# Swapping side chains on a minibinder for Helicobacter GTP cyclohydrolase

The target is GTP cyclohydrolase from Helicobacter.

Target sequence: MKLFVCIVNYIKPLDKVEEVLPLHRAYLQECYNKGFLLASGPKNPRDGGLIIGKFKDKQEAILFSKNDPFCQKDIAEYDIIEFDAVLHSSHLNAFLS

Starting binder: MLEVFPAKEGNIEIWLFYDRDTGRLSVYVYDAKTNKMKGVEAKNISLETAKKIAKNLAEKLKKEGSLSKEDVKEIIKEAQ

Every structure and outcome here is a computed prediction, with no measured affinity behind it.

## 1. F17L

The binder's F17, on strand 2, lies against the target's helical A26, Y27 and E30. Can leucine do that job? The candidate ranks far lower than the baseline, our starting design, and cannot be placed reliably. Leucine probably covers too little of this patch.

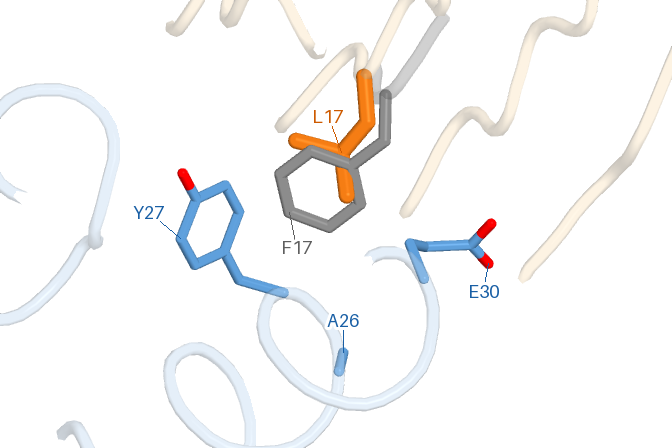
F17L beside target A26, Y27 and E30, with the old side chain gray, the new one orange and target residues blue. In every panel, a dashed line is a polar contact in that particular model; the description keeps to bonds found in a majority of the models.

## 2. D19E

On strand 2, the binder's D19 forms a salt bridge with target K34. What if the acid is longer? The swap is computed to be unfavorable, and the binding geometry becomes uncertain. With charge unchanged, reach may be what matters.

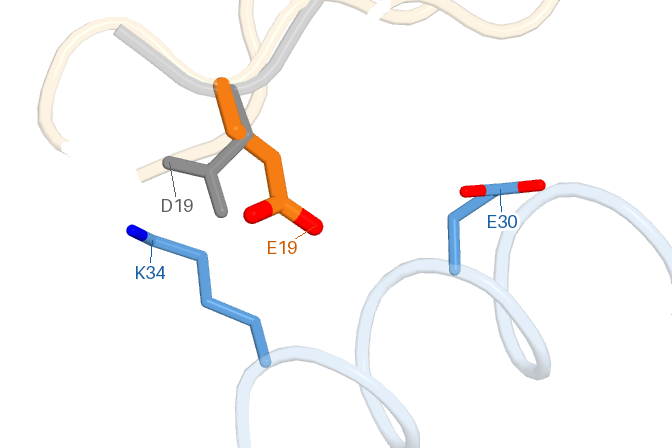
D19E beside target E30 and K34.

## 3. E41K

The binder's E41, on strand 4, sits near the like-charged target E30. Does reversing its charge help? The ranking hardly moves. K41 pairs with E30, but binder R24 loses its own bridge there, so the effects may cancel.

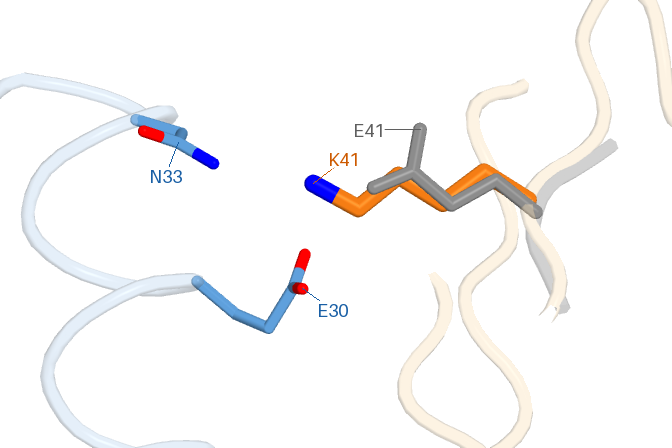
E41K beside target E30 and N33.

## 4. P6A

The binder's P6, on strand 1, only grazes target Q72. What does alanine change? By the model, very little. It makes no lasting target contact, suggesting the proline's touch contributes little.

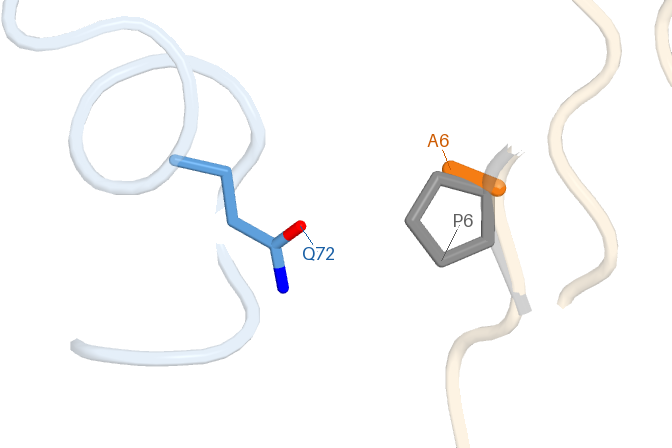
P6A beside target Q72.

## 5. F17I and M37F

Binder F17 covers target A26, Y27 and E30, while M37, on strand 4, meets P22 and L23. Can the ring be traded from one position to the other? This candidate is predicted to bind much worse and has no dependable placement. Losing F17 is a plausible cause, though M37F may contribute.

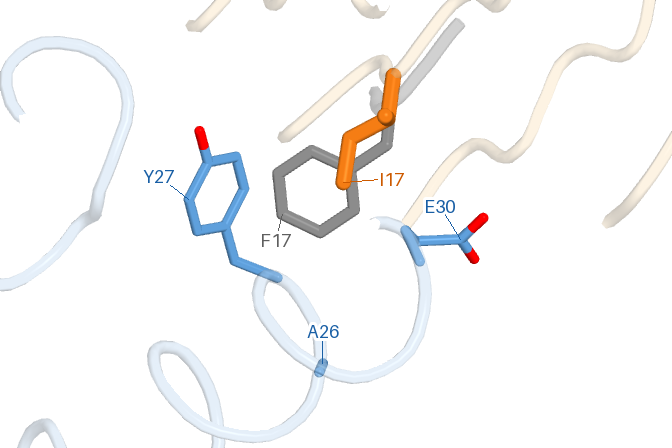
F17I beside target A26, Y27 and E30.

## 6. L2I and V4Y

The binder's loop residue L2 touches target E30, C31 and K34, with a backbone hydrogen bond to N67. V4, on strand 1, meets Y27 and N67. Will different branching and extra bulk fit? The pair ranks much lower, with no trustworthy complex. Either swap could spoil a snug fit.

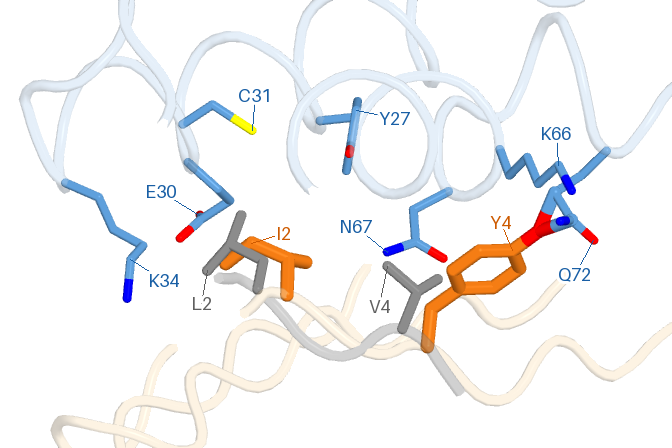
L2I and V4Y beside target Y27, E30, C31, K34, K66, N67 and Q72.

## 7. F17P

Could proline replace binder F17 against target A26, Y27 and E30? The candidate is far less likely to bind, by the model, which finds no convincing placement. Proline removes both the aromatic surface and a backbone hydrogen-bond donor, so the strand may suffer too.

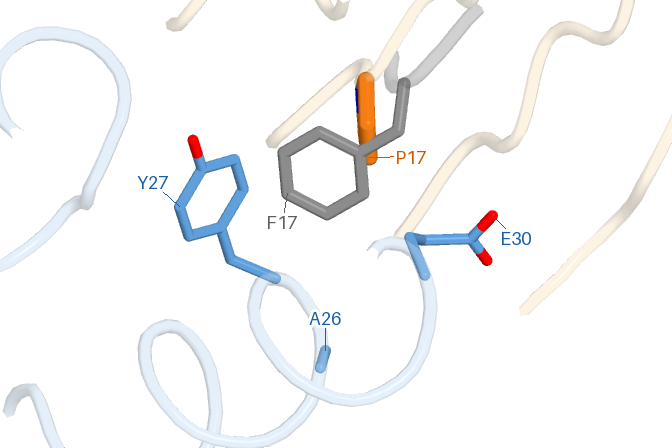
F17P beside target A26, Y27 and E30.

## 8. K8E and K36E

Neither binder K8, on strand 1, nor K36, on strand 4, keeps a target contact. Does making them acidic matter? The pair is computed to be favorable and becomes the baseline. E8 forms a salt bridge with target K73, while E36 stays unengaged. Binder Y30 also gains target P22, and N35 leaves target E19. The bridge is a likely reason, but neither swap is tested alone.

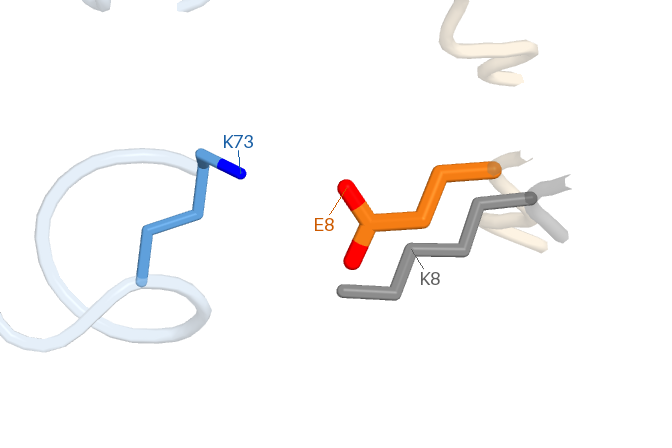
K8E beside target K73.

## 9. R24Q and Y30G

On binder strand 3, R24 pairs with target E30. Y30 rests against P22 and L23 and hydrogen-bonds to the backbone of target E19. Can the charge and ring be spared? The ranking falls steeply, and the binder's position becomes uncertain. Glycine probably leaves a gap and loosens the strand, though R24Q may share the cost.

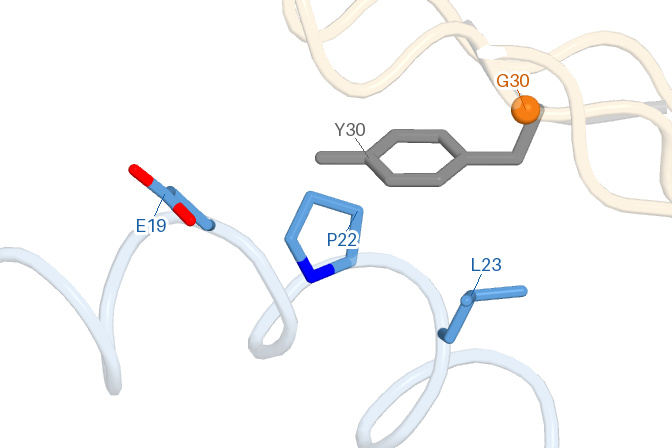
Y30G beside target E19, P22 and L23.

## 10. Y28N

The binder's Y28, on strand 3, covers target A26 and E30 and hydrogen-bonds to the latter. Is a small polar residue enough? Predicted binding is worse. N28 merely brushes A26 and seems too short to replace the bond, while binder E41 now sits near the like-charged E30.

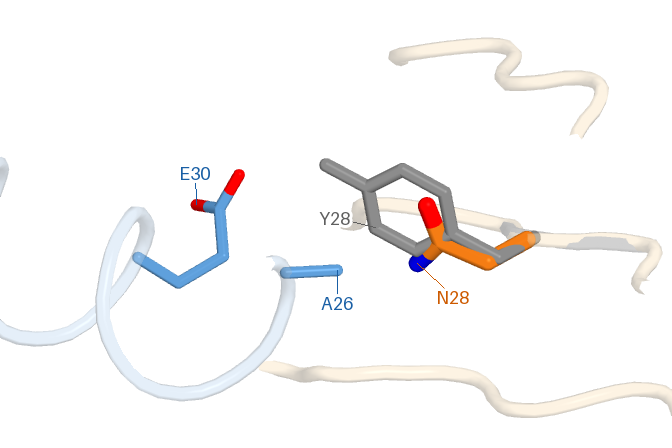
Y28N beside target A26 and E30.

## 11. E13D

The binder's E13, on strand 2, forms a salt bridge with target K73. What happens when this acid is shortened? The candidate ranks higher and is the new baseline. D13 keeps the bridge and adds contact with target L23, suggesting a neater fit. Elsewhere, binder M1 gains E60, while L2 leaves Y27 and W15 leaves K73.

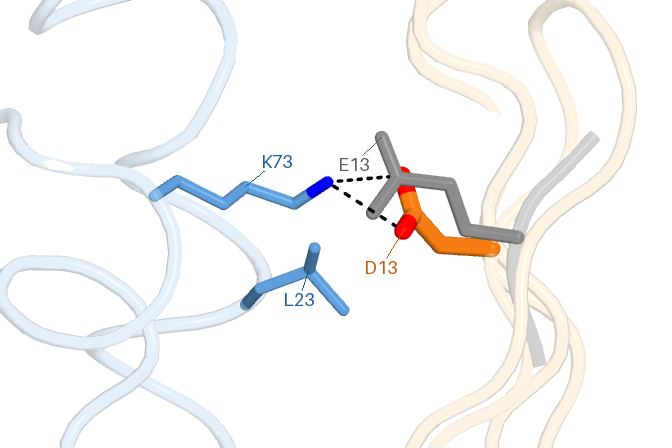
E13D beside target L23 and K73.

## 12. D13E and N35K

Binder D13 touches target L23 and pairs with K73, while N35, on strand 4, has no stable contact. How does glutamate fare alongside a new lysine? Predicted binding is about level, so the baseline stays. E13 keeps K73 but loses L23, and K35 skims target E18 and E19. The lysine may offset the longer acid.

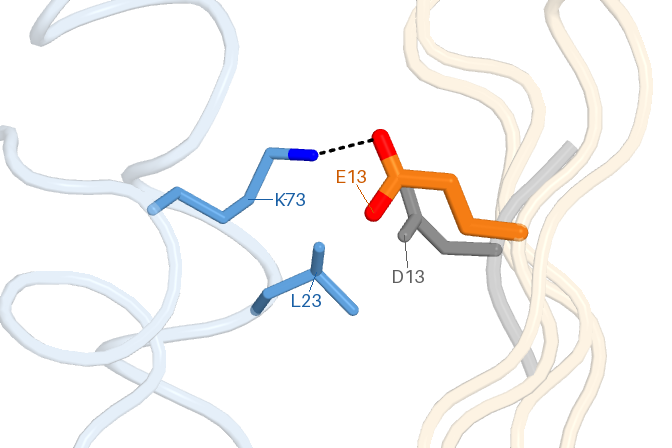
D13E beside target L23 and K73.

## 13. A32V

The binder's loop residue A32 makes no persistent target contact. Would valine add anything? The swap is computed to be roughly neutral and is not kept. V32 reaches target E19, but a nonpolar touch on a charged residue probably offers little.

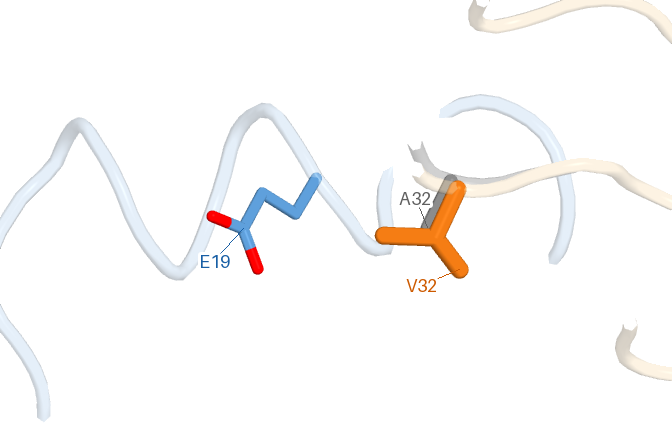
A32V beside target E19.

## 14. N35K and E41K

Binder N35 and E41, both on strand 4, lack steady contacts in this baseline. What do lysines at both positions do? The candidate is more likely to bind, by the model, and both swaps carry forward. K35 lies against target E19, and K41 takes over the E30 bridge from binder R24. Positive charge plausibly suits these acids, but each swap appeared in an earlier neutral candidate, so neither earns sole credit.

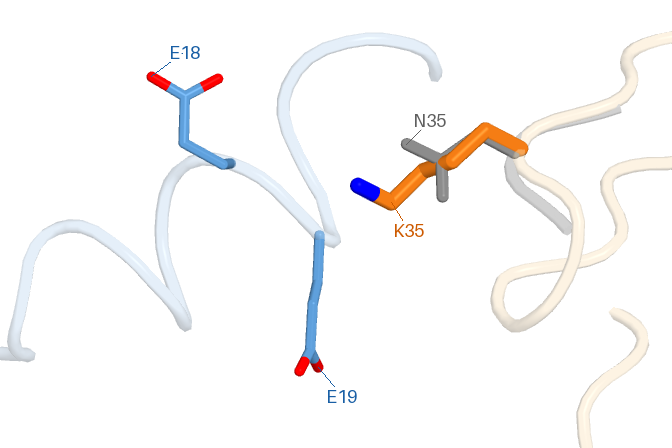
N35K beside target E18 and E19.

## 15. D13E and Y30V

Binder D13 engages target L23 and K73, and Y30 spans E19, P22 and L23. Can glutamate and valine stand in? The pair is computed to be strongly unfavorable. V30 retains only L23, E13 retains only K73, and binder M1 and L2 shed some contacts. Losing tyrosine's reach and hydrogen bond probably adds to the cost of undoing E13D.

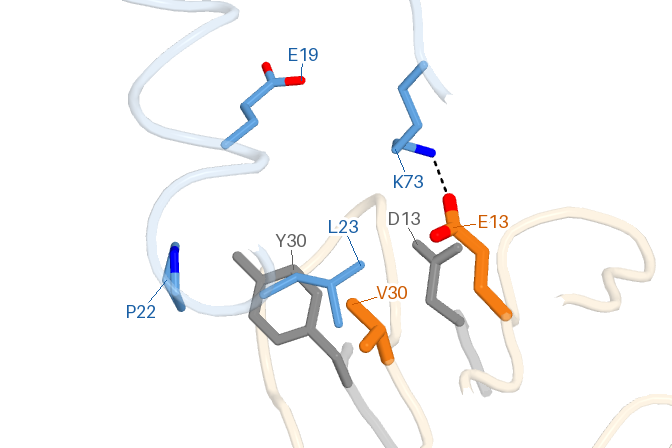
Y30V and D13E beside target E19, P22, L23 and K73.

## 16. Y30W

Binder Y30 covers target P22 and L23 and bonds to the E19 backbone. Is there room for tryptophan? It ranks about the same, and tyrosine stays. W30 preserves these interactions, suggesting that either aromatic hydrogen-bond donor serves.

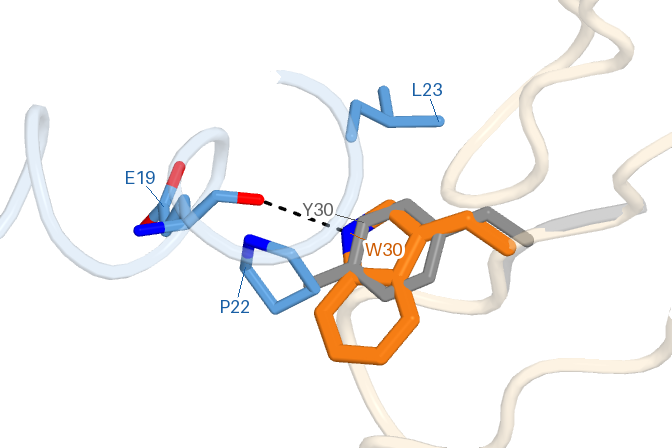
Y30W beside target E19, P22 and L23.

## 17. M1Y and D13Q

The binder's M1, in the terminal loop, nestles among target F36, F55, E60 and F64, while D13 meets L23 and K73. How do a ring and an amide compare? Predicted binding is far worse. Y1 trades those partners for L63, and Q13 only grazes L23 and K73. The stiffer side chain and the missing charge could both be responsible.

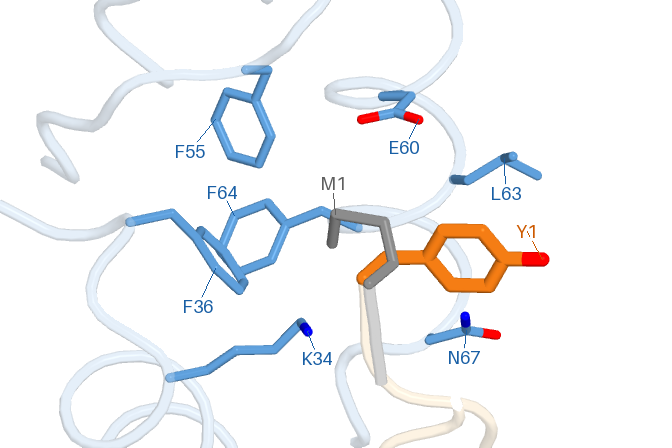
M1Y beside target K34, F36, F55, E60, L63, F64 and N67.

## 18. V4W and Y28F

Binder V4 touches target Y27 and N67, and Y28 hydrogen-bonds to E30. What follows from enlarging one and removing the other's hydroxyl? The candidate ranks far lower. W4 bonds to N67 and reaches Q72 but leaves Y27, while F28 keeps its packing without the hydrogen bond. Binder M1 loses F55 and F64, and F17 loses A26. Tryptophan may displace the binder, though the swaps cannot be separated.

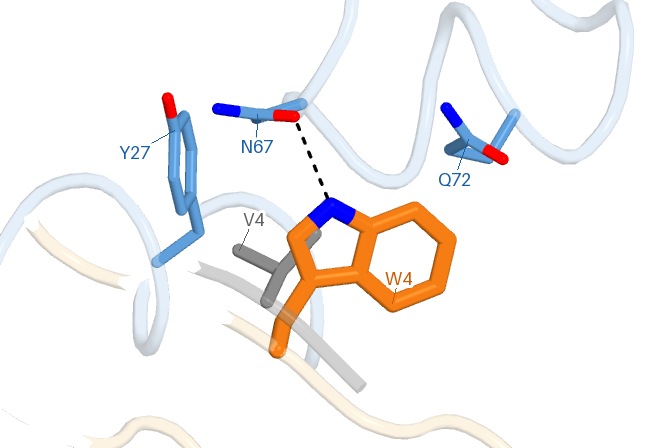
V4W beside target Y27, N67 and Q72.

## 19. D13L

Binder D13 contacts target L23 as well as pairing with K73. Would a hydrophobic residue suit it? The swap is computed to be highly unfavorable. L13 still touches L23 but cannot form the salt bridge, while binder M1 loses F64 and M37 loses L23. The charge appears to matter more than extra nonpolar surface.

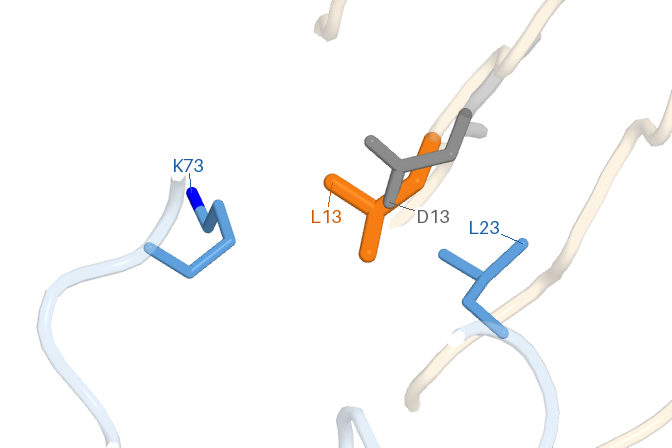
D13L beside target L23 and K73.

## What the target favors

The best design is candidate 14, carrying K8E, E13D, N35K, K36E and E41K. It ranks far higher than the start, with a confidently predicted interface.

Final binder: MLEVFPAEEGNIDIWLFYDRDTGRLSVYVYDAKTKEMKGVKAKNISLETAKKIAKNLAEKLKKEGSLSKEDVKEIIKEAQ

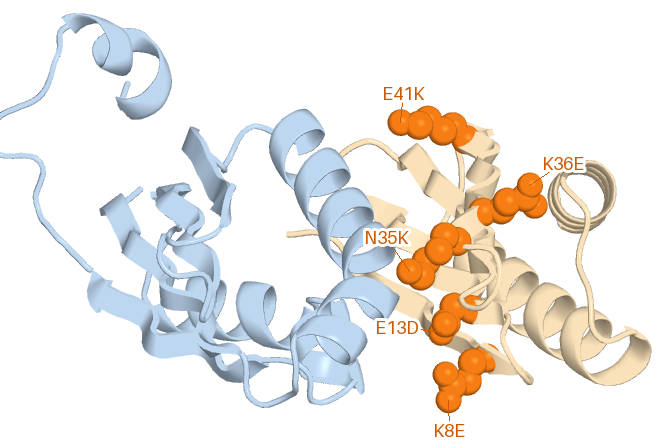
The final complex, with the target pale blue, the binder pale orange and side chains changed from the start as orange spheres.

The predictions favor aromatic side chains against the target's helical face: binder F17 over A26, Y27 and E30, Y28 bonding to E30, and tyrosine or tryptophan at binder position 30 by P22 and L23. W15 and M37 also cover L23, though neither is tested alone. Binder M1, L2 and V4 seem best kept, with the caution that they are changed only in paired swaps.

Around this core, the model prefers complementary charges. Binder E8 and D13 meet target K73, D19 and D21 meet K34, and K35 and K41 face target E19 and E30. At binder positions 13 and 19, aspartate ranks above glutamate.

The predictions argue against shrinking the central rings, putting proline at binder position 17 or removing the charge at 13, and more tentatively against bulky aromatics at 1 and 4. An added contact alone does not guarantee a higher rank.